The target is mannose-6-phosphate isomerase.

Target sequence: MKNDNFRTALWTGKFLQLTLMSIEDEIGVEMHPNLDQFIRLEQGEGIIMMGDSRDNLNFRRKVRDAYAIIIPAGIWHNLINTGREPIKLYSIYAPPQHPWGTVHETREDAEENH

Starting antibody Fv, numbered sequentially along each chain: VH: EVQLVESGGGLVQPGGSLRLSCAASGFTFDNYGIHWVRQAPGKGLEWVAGIQTFSGKTYYADSVKGRFTISADTSKNTAYLQMNSLRAEDTAVYYCARPKYTTSSGLEYWGQGTLVTVSS VL: DIQMTQSPSSLSASVGDRVTITCRASQDINFELAWYQQKPGKAPKLLISWADTLQSGVPSRFSGSGSGTDFTLTISSLQPEDFATYYCQQFYNYPYTFGQGTKVEIK

Co-folded model of the target and the binder:
């Protein structure tokens, strides 16, 4: 499962979507009102931040490879890369978040395209 | 290239007012907080105020609460510090600064500073 | 408000020395602590975020440790360019607060 893009939608079904991500600096603060998200870190280390508002992410934990993160619908979150190598992860959205076949090469591309 | 440029410093009498500007470039302005940090001559750093540019929510040090107002104009990529009822102890170099990340973190980017002198 | 207390307020050291600076918070700030270096006439430079995360471009002789209330900045082998004033700063809760600073001087 090699991926160097910020996001690659690897498989999109009716009820869930599998994406691969490579995080150089951060995912960026965001919230998904209508889905749950699973994240599994495969490589690297970082900080997961979660909370009820964009201005107050009061759940803050160090994470690394082999960690799993559940982000419930409506929870604001960000993942910060604190290591010297990109974080490699896969994420499952339930239901799908991104259009079928989405590729964002950089975080900036994802910001422009939503 | 992320850049922050302060302007508007100068000499002002006690009780006077001054408005500082922090012109930002090289990043999406409303994704990051903007902060003002000051340093009196020969003294340490003091955090003064911060704004969450996305929401407009503001925060102040107790030493300036009620006298200073931080604001931002996202259409101009500029933050401001309106300083009223100035006192001699407000004399300092004022820096604007931005966190490295879109969420709270250490302040990675700093302007050059602008000097405010409050003196008769 | 969260008070940040640095120790020592100044120290003298020689090139090659191991230097340790401490920072104590008046309440638990988790790991939301930053360290800065400042030279005269210059803006502060961020060295470390989240107590132990070394920032890009910062030499590996700098390291940070601690959580909760007690934090340490270590310079493993002091270099000529490291003579400066060092500040800790909490970003756990507003208002953010700095320590008083530690001046590292040449012996």
């Amino acid at each position: 499962m090699k991926n160097d893009n910020f996001r690659t939608a690897l498989w999109t079904g009716k009820f869930l979507q599998l994406t691969l991500m490579s995080i150089e600096d951060e995912i960026g603060v965001e919230m998904h009102p209508n889905l749950d998200q699973f994240i599994r870190l495969e490589q690297g280390e970082g900080i997961i931040m979660m909370g009820d508002s964009r201005d107050n992410l009061n759940f803050r934990r160090k994470v690394r490879d082999a960690y799993a993160i559940i982000i419930p619908a409506g929870i604001w979150h960000n993942l910060i890369n604190t290591g010297r190598e990109p974080i490699k992860l896969y994420s499952i959205y339930a239901p799908p978040q991104h259009p079928w076949g989405t590729v964002h090469e950089t975080r900036e591309d994802a910001e422009e395209n939503h | 290239e992320v850049q922050l440029v302060e302007s508007g410093g100068g000499l002002v009498q006690p009780g006077g007012s001054l408005r500082l500007s922090c012109a930002a470039s090289g990043f999406t302005f409303d994704n990051y907080g903007i902060h003002w940090v000051r340093q009196a001559p020969g003294k340490g750093l003091e955090w003064v105020a911060g704004i969450q540019t996305f929401s407009g929510k503001t925060y102040y040090a107790d030493s300036v609460k009620g006298r200073f107002t931080i604001s931002a104009d996202t259409s101009k990529n500029t933050a401001y510090l309106q300083m009223n009822s100035l006192r001699a102890e407000d004399t300092a170099v004022y820096y604007c600064a931005r966190p490295k990340y879109t969420t709270s973190s250490g302040l990675e980017y700093w302007g050059q500073g602008t000097l405010v002198t409050v003196s008769s | 408000d969260i008070q940040m207390t640095q120790s020592p307020s100044s120290l003298s050291a020689s090139v090659g020395d191991r230097v340790t600076i401490t920072c104590r918070a008046s309440q638990d700030i988790n790991f939301e602590l930053a360290w800065y270096q400042q030279k005269p006439g210059k803006a502060p430079k961020l060295l470390i975020s989240w107590a132990d995360t070394l920032q890009s471009g910062v030499p590996s002789r700098f390291s940070g440790s601690g959580s909760g209330t007690d934090f340490t900045l270590t310079i493993s082998s002091l270099q000529p360019e490291d003579f400066a004033t060092y500040y800790c700063q909490q970003f756990y809760n507003y208002p953010y607060t700095f320590g008083q600073g530690t001046k590292v001087e040449i012996k």

Every structure and binding effect described here is predicted by computation, not measured.

## Step 1: VH 32, VL 31 and VL 54

VH Tyr32→Leu, VL Phe31→Asp and VL Leu54→Asn together come out far behind the starting design in the prediction. The variant cannot be placed reliably on the target, so its contacts are unknown. Two of the replaced residues only graze the target, whereas VL Phe31 in CDR-L1 lies against target Ile47, Arg60, Arg61 and Lys62. Losing that ring is the likeliest cause, even though a carboxylate might seem to suit such basic neighbours.

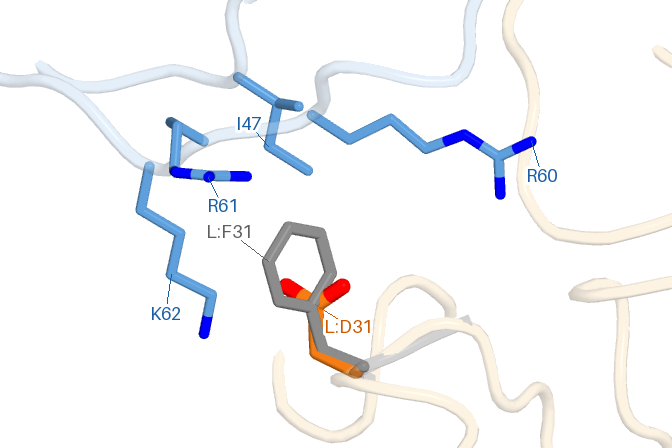
VL Phe31→Asp, overlaid on the earlier pose, with the old side chain gray, the new one orange, and target Ile47, Arg60, Arg61 and Lys62 blue. The close-ups each come from a single predicted structure, whose polar contacts are dashed; the description keeps to bonds found in a majority of the models.

## Step 2: VH 103 and VL 31

With VH Thr103→Gly and VL Phe31→Leu, predicted binding is sharply reduced, again without a trustworthy pose. VH Thr103 in CDR-H3 normally nestles among target Val29, Met49 and Leu57 and hydrogen-bonds to Asn78. Glycine removes that side chain while leucine removes the CDR-L1 ring, and either loss could be responsible.

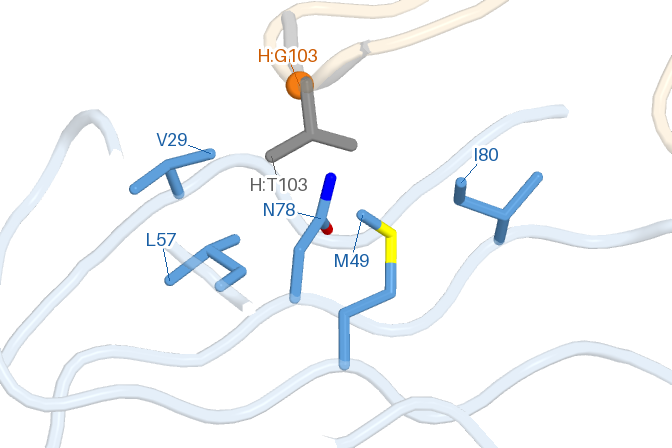
VH Thr103→Gly beside target Val29, Met49, Leu57 and Asn78.

## Step 3: VH 28, VH 102 and VL 32

The combination of VH Thr28→Lys, VH Thr102→Val and VL Glu32→Met comes out behind in the prediction. Valine still touches target Glu26, but threonine's hydrogen bonds to Glu26, Asn78 and the Val29 backbone disappear, suggesting that its hydroxyl matters. VL Met32 stays against target Arg60 without the salt bridge, and the VL Tyr92 backbone gains a bond to that arginine. VH 28 remains peripheral.

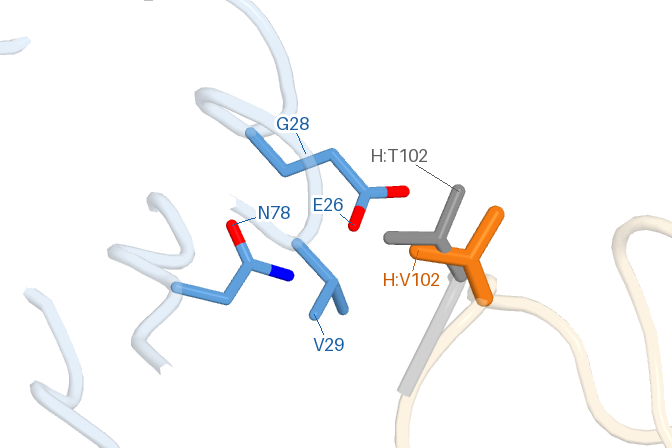
VH Thr102→Val with target Glu26, Gly28, Val29 and Asn78.

## Step 4: VH 52

VH Gln52→Leu leaves predicted binding essentially unchanged. Both side chains rest against target Asp55 from CDR-H2, so a more hydrophobic contact appears to add nothing.

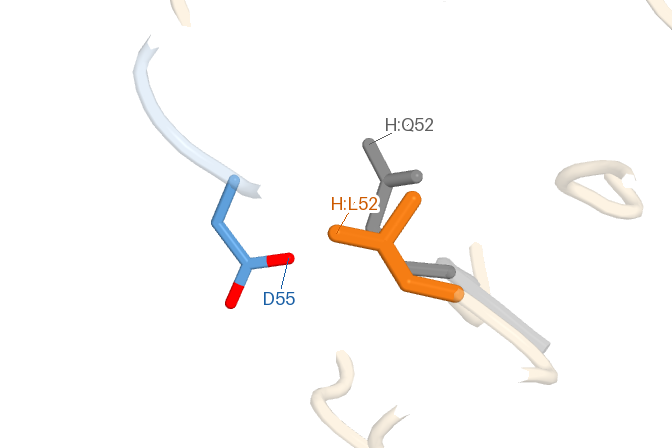
VH Gln52→Leu next to target Asp55.

## Step 5: VH 32, VH 101 and VL 54

VH Tyr32→Asp, VH Tyr101→Leu and VL Leu54→Ile reduce predicted binding. In CDR-H3, leucine retains the tyrosine's contacts with target Glu26 and Ile80 but no longer reaches Asp25. The other two positions lose their marginal contacts. VH Thr103 also loses its bond to target Asn78, and VL Trp50 its contact with target Thr82, so the cost may be spread out.

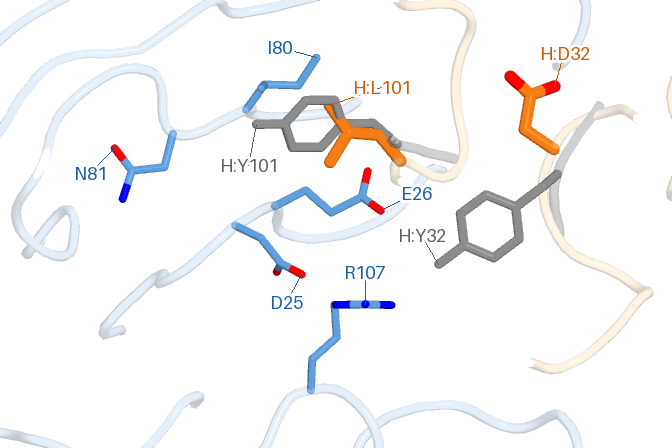
VH Tyr101→Leu and Tyr32→Asp with target Asp25, Glu26, Ile80 and Arg107.

## Step 6: VH 28

After VH Thr28→Ser, the prediction is about level. This CDR-H1 position gives up a faint touch on target Glu111, while VH Asn31 gains a hydrogen bond to target Arg54. The starting design remains the running best.

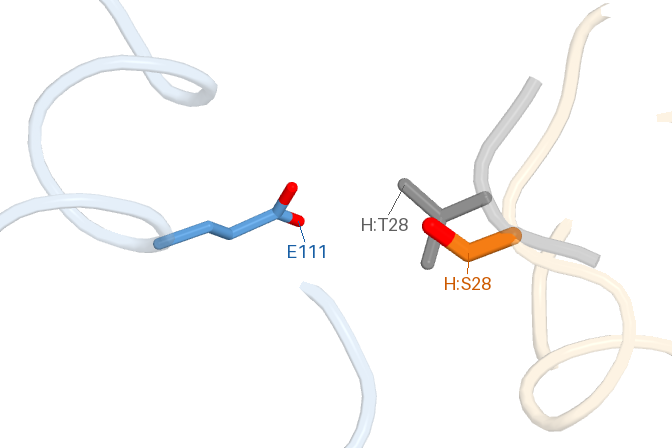
VH Thr28→Ser near target Glu111.

## Step 7: VH 54, VH 57 and VH 103

VH Phe54→Tyr, Lys57→Thr and Thr103→Ser come out ahead in the prediction, and all three are carried forward. VH Tyr54 keeps the contact with target Arg54 and adds hydrogen bonds to its backbone and to Asp55. VH Thr57 also bonds to target Asp55, which lysine only brushed, and VH Asn31 bonds to target Arg54. VH Ser103 sheds threonine's packing but keeps the bond to target Asn78. The new hydroxyls around the aspartate plausibly explain the gain, though no mutation is tested alone.

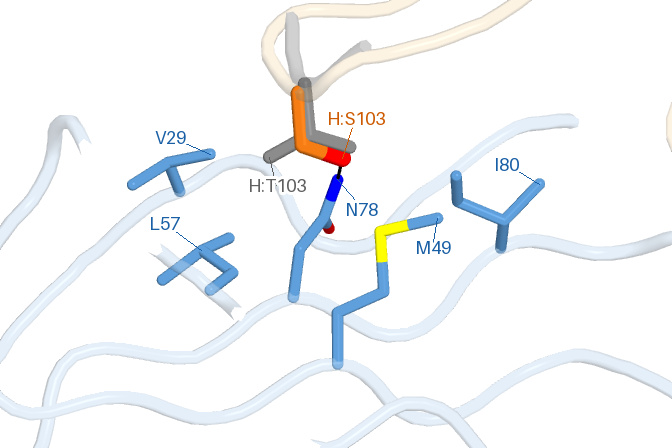
VH Thr103→Ser among target Val29, Met49, Leu57 and Asn78.

## Step 8: VH 52, VH 55 and VL 31

VH Gln52→Met, VH Ser55→Ala and VL Phe31→Ile fall behind the new running best in the prediction. Methionine still touches target Asp55, but alanine cannot make serine's hydrogen bond to it. Isoleucine reaches only target Lys62 of the patch phenylalanine covered, and VL Trp50 loses target Met49. Both the missing hydroxyl and the missing ring may contribute.

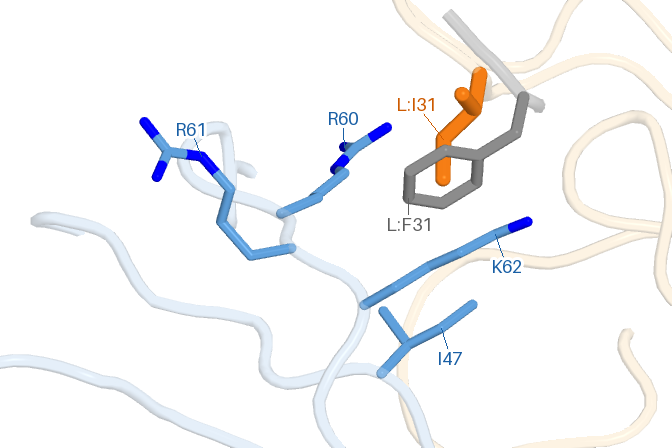
VL Phe31→Ile with target Ile47, Arg60, Arg61 and Lys62.

## Step 9: VL 32 and VL 55

With VL Glu32→Val and Gln55→Glu, predicted binding is improved, and both join the running best. Valine gives up the salt bridge to target Arg60 but still lies against it. New hydrogen bonds link VL Asn30 to the target Arg60 backbone, the VL Tyr92 backbone to that same arginine, and VH Tyr101 to the target Asn81 backbone. VL 55 has no lasting contact before or after. The smaller valine may let nearby loops settle closer, although an indirect effect of VL Glu55 is possible.

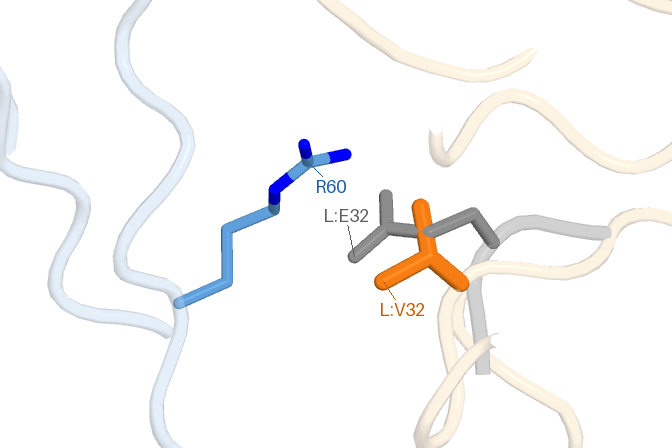
VL Glu32→Val beside target Arg60.

## Step 10: VH 101

VH Tyr101→Ile reduces predicted binding. Isoleucine keeps target Glu26 and Ile80 but loses Asp25 and the bond to the Asn81 backbone, apparently lacking tyrosine's reach and hydroxyl. VL Trp50 also parts from target Ile80, and the VL Phe91 backbone from target Arg60.

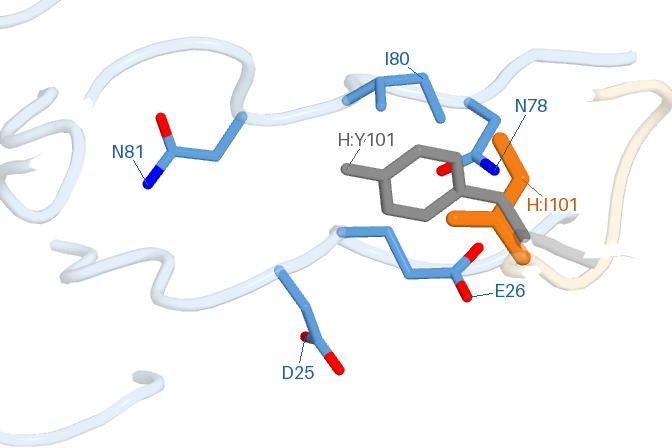
VH Tyr101→Ile with target Asp25, Glu26, Ile80 and Asn81.

## Step 11: VH 101

VH Tyr101→Gly comes out behind in the prediction. Without a side chain, only a glancing contact with target Glu26 survives here, and VL Asn30 loses its bond to target Arg60. The result suggests that the surface tyrosine covers is worth keeping covered.

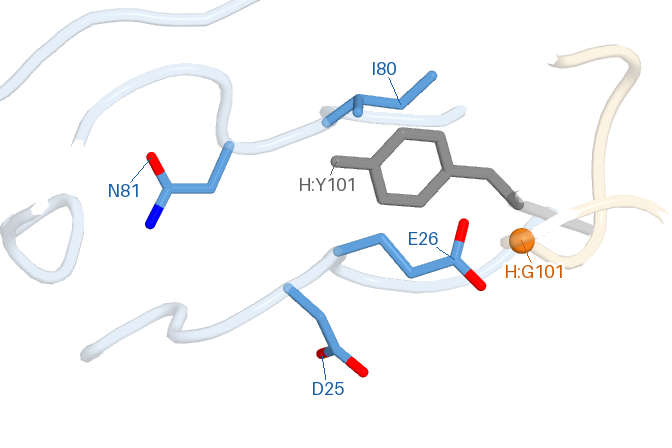
VH Tyr101→Gly with target Asp25, Glu26, Ile80 and Asn81.

## Step 12: VH 54 and VL 32

Pairing VH Tyr54→Asn with VL Val32→Ile leaves predicted binding about the same, and neither is kept. Asparagine preserves the contact with target Arg54 and hydrogen-bonds to it, which tyrosine no longer does in the running best. Isoleucine meets target Arg60 as valine does, while the VL Asn30 bond is lost. Both positions seem tolerant, unless opposing effects cancel.

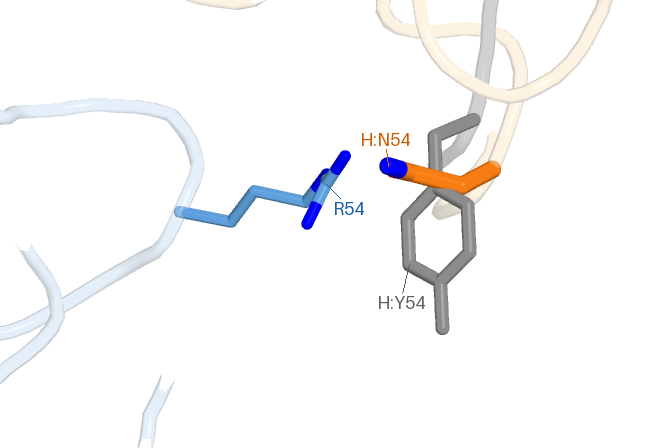
VH Tyr54→Asn next to target Arg54.

## Step 13: VH 104 and VL 56

VH Ser104→Leu and VL Ser56→Thr put the design behind in the prediction. VH 104 only skims target Met49 with either side chain, and VL 56 makes no persistent contact. Apart from a lost bond between VL Asn30 and target Arg60, the contacts offer little explanation.

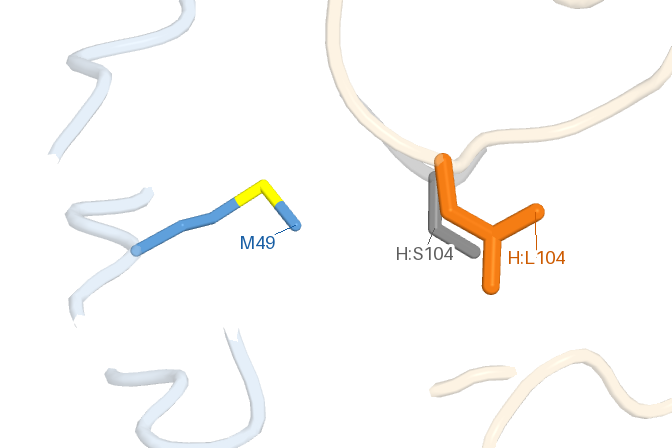
VH Ser104→Leu near target Met49.

## Step 14: VH 104

With VH Ser104→Pro alone, predicted binding is reduced. Proline lightly touches target Leu57 as well as Met49, which does not explain the drop. CDR-H3 may prefer a small, polar residue here, a reading that also fits the leucine variant.

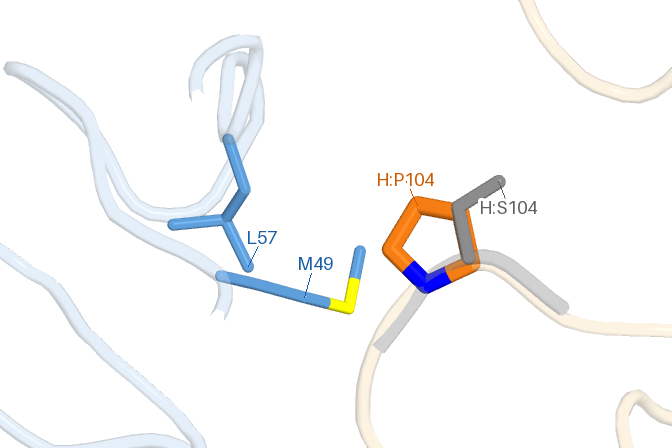
VH Ser104→Pro near target Met49 and Leu57.

## Step 15: VH 102

VH Thr102→Asn comes out far behind in the prediction. Its backbone still bonds to target Glu26, but the side chain abandons its hydrogen bond and packing there for target Gly28 and Val29, bonding to the latter's backbone. Valine also lost hydrogen bonding to Glu26, so this site appears to need a precisely placed hydroxyl.

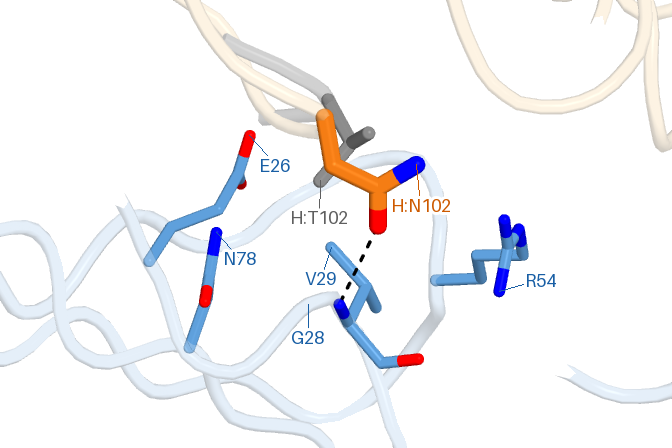
VH Thr102→Asn with target Glu26, Gly28, Val29 and Asn78.

## Step 16: VH 52

VH Gln52→His improves predicted binding and enters the running best. Histidine rests against target Asp55 as glutamine did and adds a hydrogen bond to it, although VL Asn30 loses its bond to target Arg60. Since leucine offered contact alone and changed little, the new bond is the probable benefit.

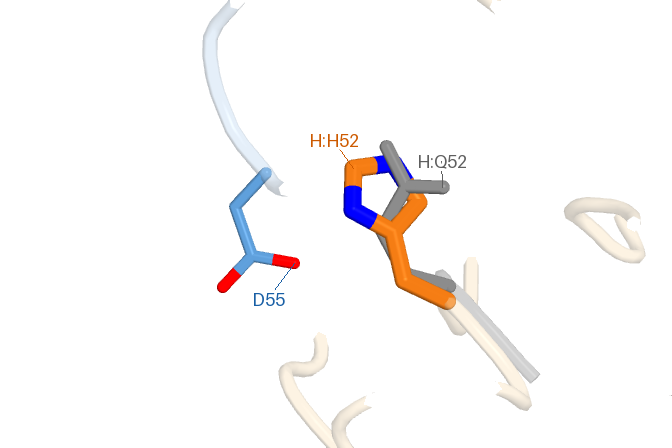
VH Gln52→His next to target Asp55.

## Step 17: VH 101

VH Tyr101→Asp lands behind in the prediction. Aspartate still touches target Ile80 but loses Asp25 and Asn81, and it brings a negative charge close to target Glu26. Repulsion probably compounds the loss of the ring.

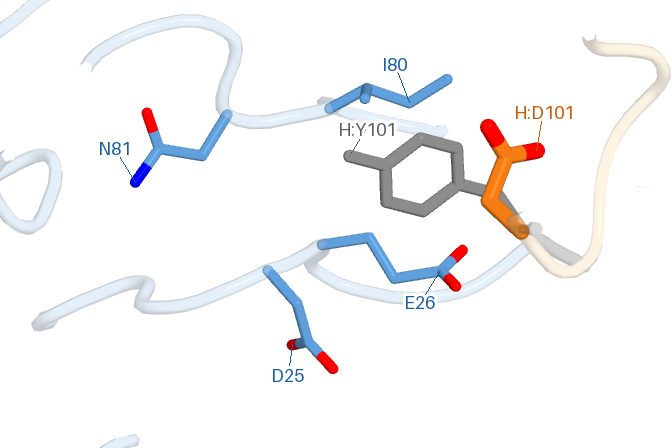
VH Tyr101→Asp with target Asp25, Glu26, Ile80 and Asn81.

## The resulting design and what the target favors

The best design overall comes from step 16 and is far ahead of the start in the prediction, with a confidently modelled interface. It carries VH Gln52→His, Phe54→Tyr, Lys57→Thr and Thr103→Ser, plus VL Glu32→Val and Gln55→Glu.

Final sequence: VH: EVQLVESGGGLVQPGGSLRLSCAASGFTFDNYGIHWVRQAPGKGLEWVAGIHTYSGTTYYADSVKGRFTISADTSKNTAYLQMNSLRAEDTAVYYCARPKYTSSSGLEYWGQGTLVTVSS VL: DIQMTQSPSSLSASVGDRVTITCRASQDINFVLAWYQQKPGKAPKLLISWADTLESGVPSRFSGSGSGTDFTLTISSLQPEDFATYYCQQFYNYPYTFGQGTKVEIK

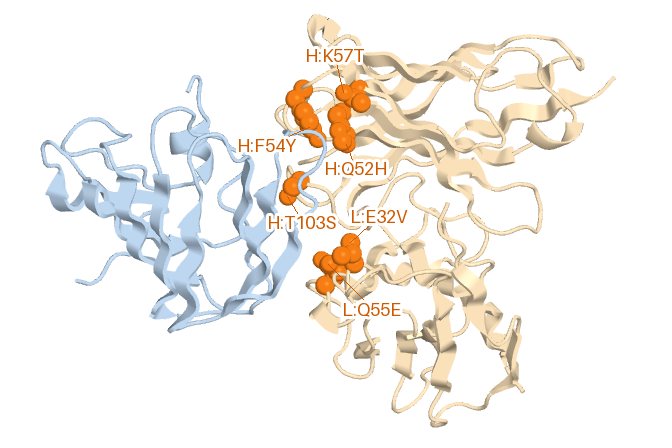
The whole final complex, with the target pale blue, the binder pale orange and the side chains that differ from the start as orange spheres.

The predictions favor hydrogen-bond donors around the target's acidic residues. In CDR-H2, VH His52, Ser55 and Thr57 converge on target Asp55, while VH 54 meets target Arg54 as either tyrosine or asparagine. In CDR-H3, the preference is for tyrosine at VH 101, spanning target Asp25, Glu26, Ile80 and Asn81, and threonine at VH 102 against target Glu26. Small hydroxyl side chains suit VH 103, which bonds to target Asn78, and VH 104.

On the VL side, the predictions favor aromatic and nonpolar packing. VL Phe31 covers target Ile47 and Arg60 through Lys62, and valine or isoleucine at VL 32 serves against target Arg60 without a salt bridge, alongside backbone bonds from VL Phe91 and Tyr92. VL Trp50 on target Ile47, Met49 and Ile80, and VL Asp52 paired with target Lys62, also form part of the interface, though neither is varied.

The predictions argue most directly against shrinking VH Tyr101 or making it acidic, replacing VH Thr102, and putting proline at VH 104. Removing the VL Phe31 ring or the hydroxyls at VH 55 and 103 also looks unfavorable, although that evidence comes only from combined mutations.